# Side-chain swaps in a minibinder against a Methylobacterium DUF4258 protein

The surface this binder covers is a β-sheet face and its bordering loops, where aromatic and aliphatic side chains lie among histidines and acidic residues. It belongs to a DUF4258 domain-containing protein from Methylobacterium, and the sequence shown may be just one domain of it. The binder is a helical protein of 92 residues. All structures and binding effects here are computed rather than measured, and they may be mistaken.

Target sequence: MPRYIFDVHDDGPVEWGDDGVECADRDEIERRVHTLIVAAQQRQVARGSLEALTTIYVHHESNGIVLVASVRPGEDVQFGWTPGSGGE

Starting binder: SNEAIKFFKSLFGDEIMIELKNRRPDLFFEVMQLAEAMKNEEFYKEVFKLIVEFLKLQKYSAEEFKETYEEYSKKRGLKGKELFEEILKELQ

Here is the predicted structure of the unmutated complex.
Amino acid sequence: MPRYIFDVHDDGPVEWGDDGVECADRDEIERRVHTLIVAAQQRQVARGSLEALTTIYVHHESNGIVLVASVRPGEDVQFGWTPGSGGE
Amino acid sequence: SNEAIKFFKSLFGDEIMIELKNRRPDLFFEVMQLAEAMKNEEFYKEVFKLIVEFLKLQKYSAEEFKETYEEYSKKRGLKGKELFEEILKELQ
């Protein structure tokens, strides 16, 4: 099963993905992105950051970036699947 | 090309300008990886120009940029070395 590494960028320290996570399809990848956004936004609130852009880079373990997702508080997540990459 | 630049801006909008103001060059290394993955020479050149312009406008030091690249390299392996070295030369 393919493994994906999820790096979370915001106005705090980068949350580097470690060993990666097995995901069977795009829906699983997007569900994990939503989970990570909630956790990142909770950390942002705890440090008093109320307007931070959160950006998640999803790497296929072997094939590079397959997804860039970005969101500000109160907005919908923008998913940018790279052309011709992963998750077909 | 114009399509590659539109794709880049659709993902980041004005947020890259805000993040560069906040001295977040780590985002550019992920964009460098994206540029390489797309295998598009004109997009790659536009990413280079964008990165150099913003880093100079925000007065990033070559040392700050190098340190961020080294952290990225430890975490993701050595990627985008040619682009990194070209940018580093422009900052020096």
């Amino acid at each position: 099963m393919p493994r994906y590494i999820f790096d979370v960028h915001d106005d705090g320290p980068v949350e580097w993905g470690d060993d990666g996570v097995e995901c069977a399809d795009r829906d699983e990848i997007e569900r994990r992105v939503h989970t990570l956004i909630v956790a990142a936004q909770q950390r942002q609130v705890a440090r008093g950051s109320l307007e931070a852009l959160t950006t998640i880079y999803v790497h296929h373990e072997s094939n590079g970036i397959v997804l860039v997702a970005s969101v500000r508080p109160g907005e919908d997540v923008q998913f940018g699947w790279t052309p011709g990459s992963g998750g077909e | 090309s114009n399509e590659a630049i539109k794709f880049f801006k659709s993902l980041f909008g004005d947020e890259i300008m805000i993040e560069l103001k906040n001295r977040r060059p780590d985002l550019f290394f992920e964009v460098m990886q994206l540029a390489e993955a797309m295998k598009n020479e004109e997009f790659y050149k536009e990413v280079f120009k964008l990165i150099v312009e913003f880093l100079k406008l925000q007065k990033y030091s070559a040392e700050e940029f190098k340190e961020t690249y080294e952290e990225y390299s430890k975490k993701r392996g050595l990627k985008g070395k040619e682009l990194f070295e070209e940018i580093l030369k422009e900052l020096q």

At the start, the binder's first and second helices lie against the sheet, while its fourth meets the target loop carrying Trp16. Each step makes one or more swaps in the running best, initially this design, and is compared with it.

## Glu30 to Asp

Binder Glu30, in the second helix, rests against target Tyr57 and hydrogen-bonds to His59, close to the like charge of Asp7. Shortening it to Asp is expected to reduce affinity. The variant cannot be placed reliably on the target. Asp keeps the charge, so the likely problem is that it no longer reaches His59.

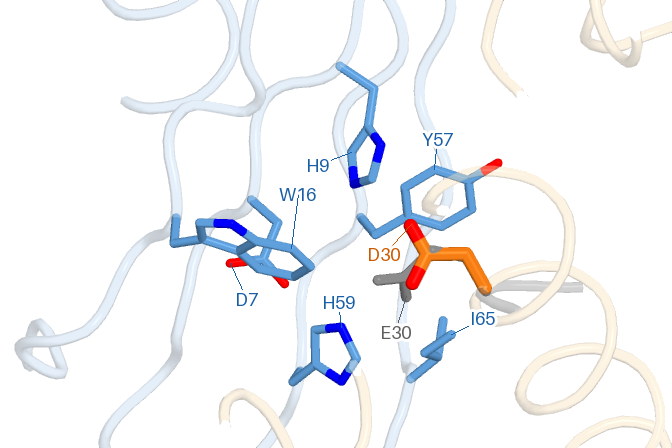
Binder Glu30 to Asp near target Asp7, Tyr57 and His59, with the old side chain gray, the new one orange and target residues blue. Only one of the repeated predictions is pictured each time, with dashes for its possible hydrogen bonds; the discussion ignores those that don't recur across predictions.

## Tyr72 to Glu

Tyr72, in the binder's fourth helix, lies against target Trp16. With Glu here, predicted binding is reduced, and no dependable complex emerges. A flexible acid is probably a poor substitute for an aromatic ring beside the broad indole of tryptophan.

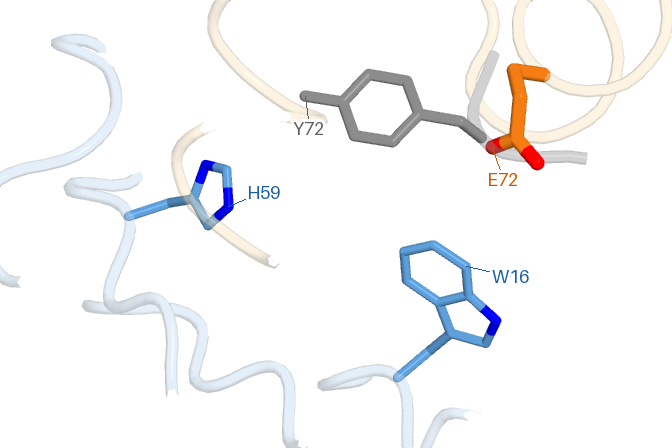
Tyr72 to Glu, overlaid on the earlier pose, with target Trp16 and His59.

## Asp26 to Glu

Early in the second helix, binder Asp26 touches target His9 and hydrogen-bonds to it. Lengthening it to Glu is predicted to be deleterious. The binding mode becomes uncertain, perhaps because the extra methylene carries the charge past the histidine.

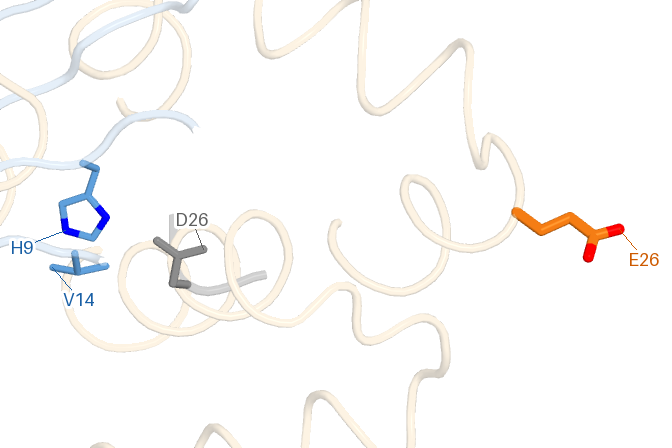
Asp26 to Glu, overlaid on the earlier pose, beside target His9 and Val14.

## Leu11 to Ala, Leu34 to Arg and Arg76 to Ser

In the binder's first helix, Leu11 sits on target Val68, and in the second, Leu34 grazes Ile65 and Thr82. Arg76, in the fourth, forms a salt bridge with target Asp7, leans on Trp16 and hydrogen-bonds to the Gly17 backbone. Together the swaps are expected to reduce affinity, and they leave no trustworthy pose. Lost nonpolar bulk, a new charge beside Ile65 or the missing salt bridge could each be responsible.

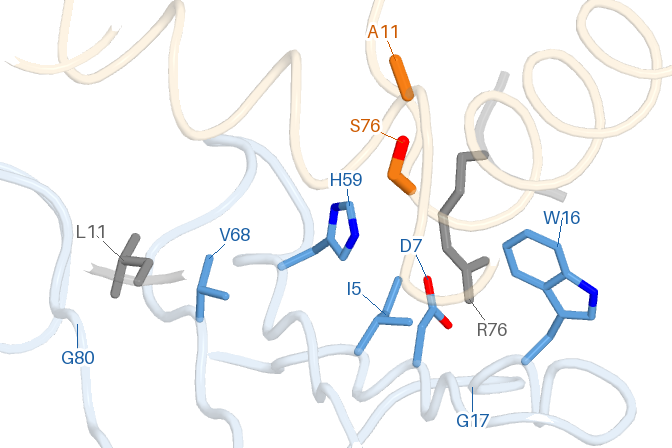
Arg76 to Ser and Leu11 to Ala, overlaid on the earlier pose, with target Asp7, Trp16, Gly17 and Val68.

## Phe12 to Leu

Binder Phe12, in the first helix, only brushes target Tyr57. Predicted binding is reduced with Leu, and the binder finds no well-defined position. So light a contact hardly explains this, though the ring may help support the binder's own fold.

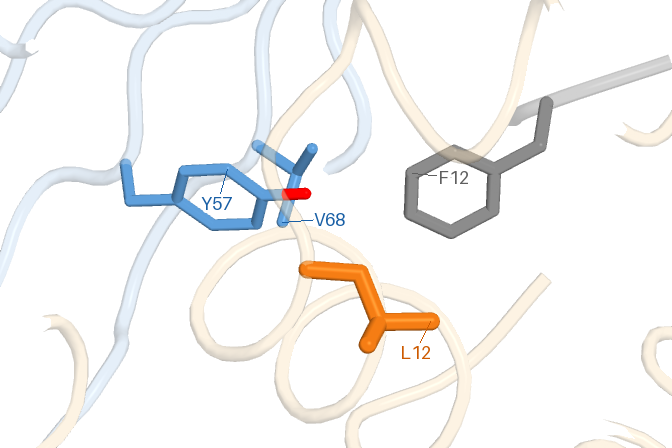
Phe12 to Leu, overlaid on the earlier pose, near target Tyr57 and Val68.

## Glu19 to Ser

Further along the first helix, binder Glu19 makes glancing contact with target Leu53. The swap to Ser is expected to enhance affinity greatly, and this design becomes the running best.

Ser19 has no persistent partner on the target, but the binder shifts. Its Phe7 gains contact with target Gln78, and its Phe8 with Val68 and Gly80. Removing a long, charged side chain beside a leucine may let the helix settle, so that the benefit arises some distance from the swap.

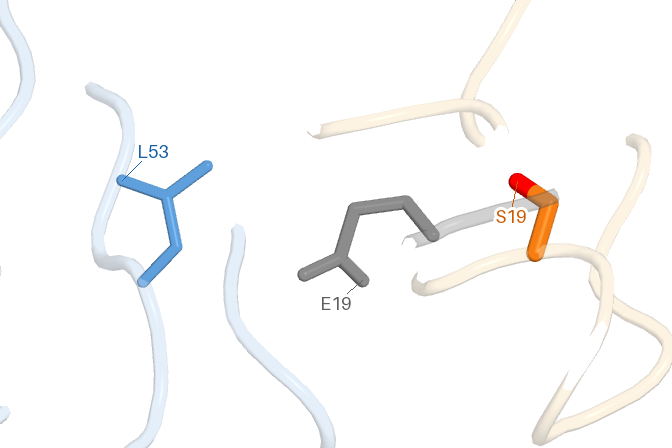
Glu19 to Ser beside target Leu53.

## Lys75 to Arg

Binder Lys75, in the fourth helix, lies along target Trp16. Arg is predicted to be strongly deleterious, with no convincing placement of the binder. The contacts offer no clear reason, since the charge is kept, although the wider guanidinium group may fit less well.

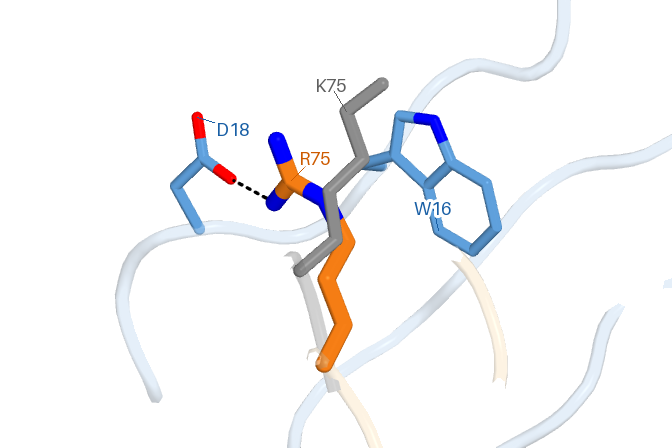
Lys75 to Arg with target Trp16 and Asp18.

## Met38 to Val

From the second helix, binder Met38 reaches target Thr82 and Pro83. With Val, predicted binding is sharply reduced and the arrangement of the complex is unresolved. The short, β-branched side chain probably cannot span the gap to this loop, and it is also less suited to a helix.

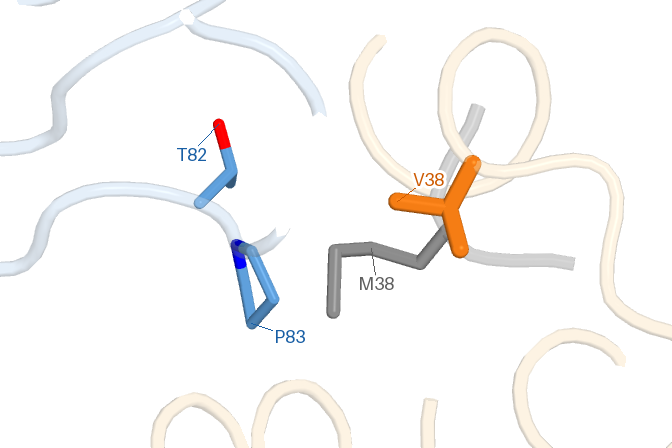
Met38 to Val next to target Thr82 and Pro83.

## Leu11 to Pro

In the running best, binder Leu11 nestles against target Thr55 and Val68. Pro is expected to reduce affinity greatly, and yields no credible pose. Like the Ala tried earlier in combination, it offers less nonpolar reach. It also lacks the backbone NH that a helix uses, so it may distort the first helix.

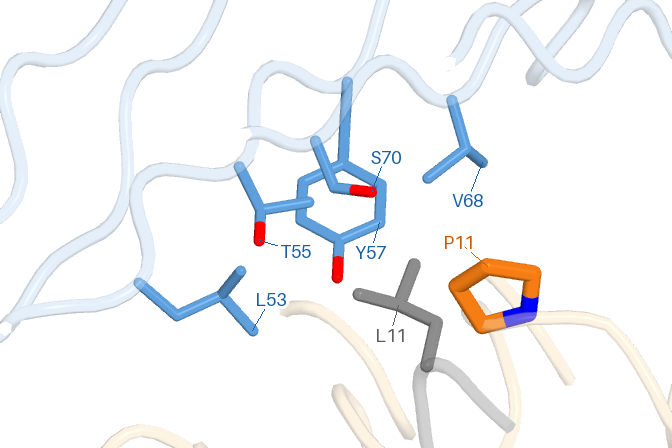
Leu11 to Pro among target Leu53, Thr55 and Val68.

## Tyr72 to Glu in the Ser19 design

Binder Tyr72 still rests on target Trp16 after the shift. In this setting, Glu is predicted to be strongly deleterious, and again the binder cannot be positioned with confidence. The agreement between the two backgrounds suggests that the ring matters in either pose.

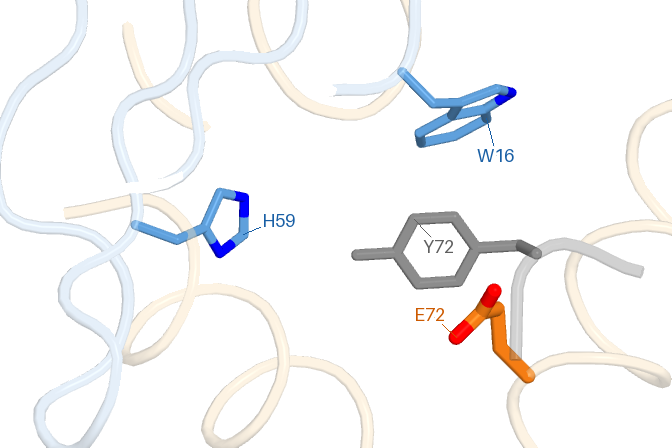
Tyr72 to Glu in the Ser19 design, overlaid on the earlier pose, with target Trp16 and His59.

## Glu30 to Gln

Binder Glu30 now hydrogen-bonds to target His9 and His59 and touches Tyr57 and the like-charged Asp7. Its amide counterpart, Gln, is expected to reduce affinity substantially. No reliable binding mode remains, even though Gln keeps the length and removes the apparent repulsion. The histidines probably favor a carboxylate, which accepts hydrogen bonds through both oxygens.

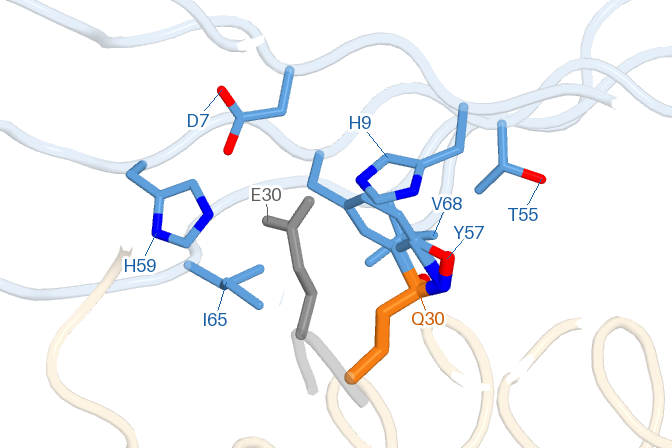
Glu30 to Gln among target Asp7, His9, Tyr57 and His59.

## Glu30 to Tyr

This step replaces the same binder glutamate, hydrogen-bonded to target His9 and His59, with an aromatic residue. Predicted binding is reduced.

Tyr30 hydrogen-bonds to target Asp7 and lies against His9, Tyr57, His59 and Ile65, but its position no longer supplies hydrogen bonds to the histidines. Binder Phe8 also loses Gly80 and Thr82, and Leu11 loses Thr55. The bulky ring seems to gain local contact at the cost of those bonds and of the first helix's fit.

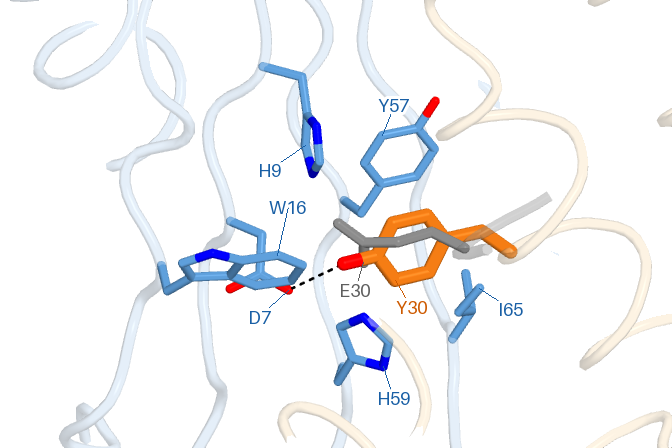
Glu30 to Tyr with target Asp7, His9, Tyr57, His59 and Ile65.

## Glu15 to Asp, Glu30 to Val and Arg76 to His

Binder Glu15, in the first helix, hydrogen-bonds to target Thr55. Glu30 engages the target histidines, and Arg76 contacts Asp7, Trp16 and Gly17. The combination is predicted to be highly deleterious and leaves the pose undetermined. Asp is shorter, Val cannot form side-chain hydrogen bonds and His is mostly uncharged. The other swaps at position 30 suggest that Val contributes, but its share is not isolated.

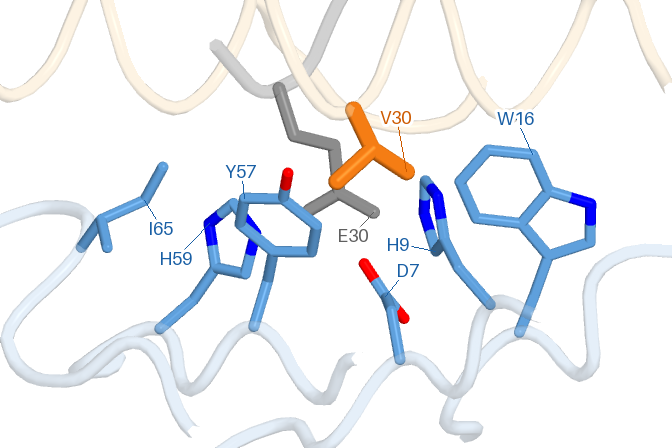
Glu30 to Val, overlaid on the earlier pose, with target Asp7, His9, Tyr57 and His59.

## Ser1 to Asn, Phe7 to Thr and Asp26 to Gly

Ser1, at the binder's N-terminus, skims target Pro83, and Asp26 now only grazes Val14. Phe7 spreads over target Val68, Gln78, Phe79 and Gly80. Predicted binding is greatly reduced by these swaps, with no settled placement. Losing the broad phenyl contact is a plausible cause, but Gly could also loosen the second helix, and the effects cannot be separated.

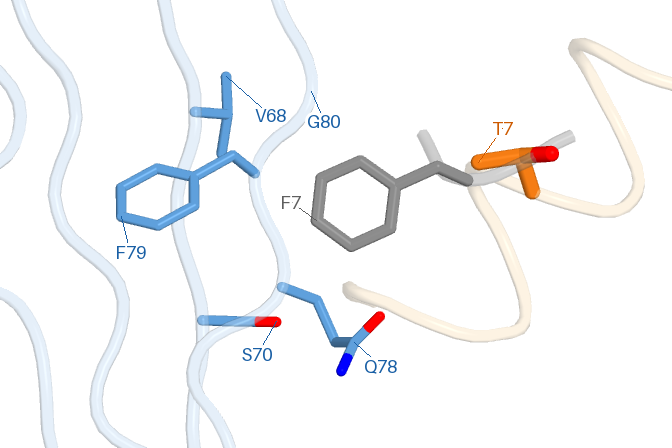
Phe7 to Thr, overlaid on the earlier pose, above target Val68, Gln78, Phe79 and Gly80.

## Glu15 to Gln, Lys21 to Arg and Val31 to Asn

In the first helix, binder Glu15 hydrogen-bonds to target Thr55, while Lys21 has no lasting target contact. Val31, in the second helix, lightly touches Tyr57. This set is expected to enhance affinity greatly, and all three swaps pass into the running best.

Gln15 hydrogen-bonds to both Thr55 and Tyr57. Asn31 rests against Tyr57 and hydrogen-bonds to it too, while Arg21 stays clear of the target. Binder Leu11 trades Thr55 for Leu53, and Arg24 gains a hydrogen bond to the target's Asp10 backbone. Binder Asp14 loses contact with Leu53, as does Glu30 with Asp7. Amides can both donate and accept hydrogen bonds, which probably suits the threonine and tyrosine hydroxyls, but no single swap can be credited.

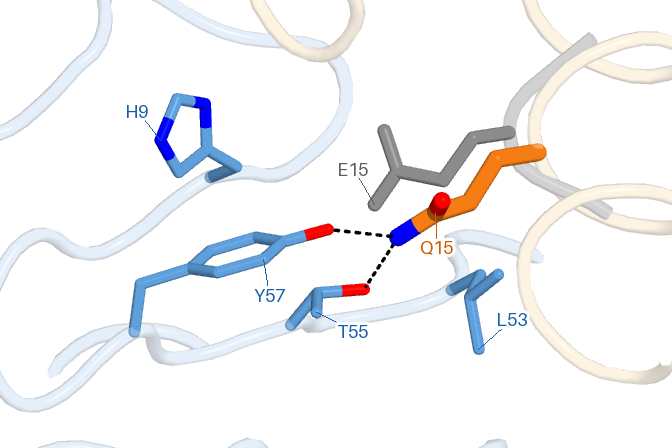
Glu15 to Gln with target Thr55 and Tyr57.

## Asp26 to Leu

Binder Asp26, which initially engaged target His9, now lies against Val14. With Leu, predicted binding is improved, and the swap is kept.

Leu26 retains the Val14 contact. Binder Arg76 picks up contact with Trp16, while Arg24 loses its bond to the Asp10 backbone. A nonpolar side chain probably suits valine better than a charged one does. Neither earlier replacement supplied that, although Glu was tried in the original pose and Gly only in combination.

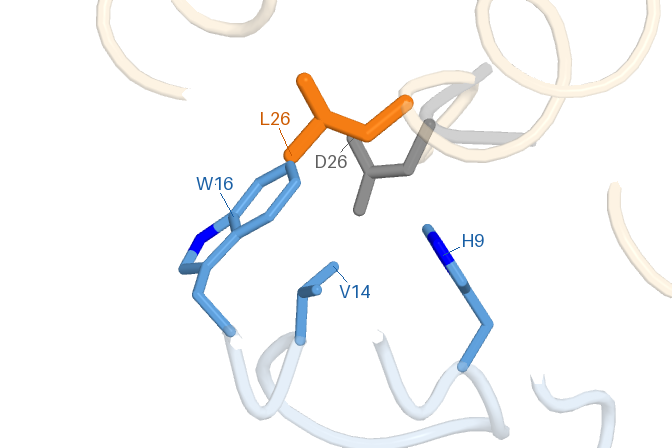
Asp26 to Leu near target His9, Val14 and Trp16.

## The resulting design

The best design overall carries Gln15, Ser19, Arg21, Leu26 and Asn31. Its interface is modelled with confidence, and its predicted binding is much improved over the start.

Final binder: SNEAIKFFKSLFGDQIMISLRNRRPLLFFENMQLAEAMKNEEFYKEVFKLIVEFLKLQKYSAEEFKETYEEYSKKRGLKGKELFEEILKELQ

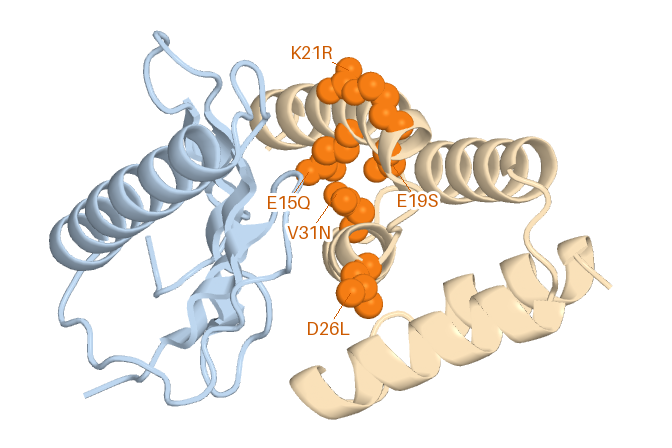
The final complex, with the target pale blue, the binder pale orange and the side chains that differ from the start as orange spheres.

## What the target wants from a binder

The predictions favor large nonpolar side chains across the sheet and its edge. Binder Phe7 and Phe8 cover the patch around target Val68 and Gly80, Leu11 meets Leu53 and Ser70, Met38 reaches Thr82 and Pro83, and Leu26 lies on Val14. Around target Trp16, they favor an aromatic ring at binder position 72, flanked by Lys75 and Arg76, which form salt bridges with target Asp18 and Asp7, respectively.

At the polar center, the preferred residue at binder position 30 is glutamate, whose length and carboxylate appear matched to target His9 and His59 despite the nearby Asp7. Amides at binder positions 15 and 31 appear to suit target Thr55 and Tyr57, though they were only introduced together. Small, neutral Ser is favored over Glu at binder position 19.

The predictions argue against proline at binder position 11, valine at 38, an acid at 72 and tyrosine at 30. They also discourage assuming that a conservative swap is safe, since Glu30 to Asp or Gln, Asp26 to Glu, Phe12 to Leu and Lys75 to Arg are all expected to reduce affinity.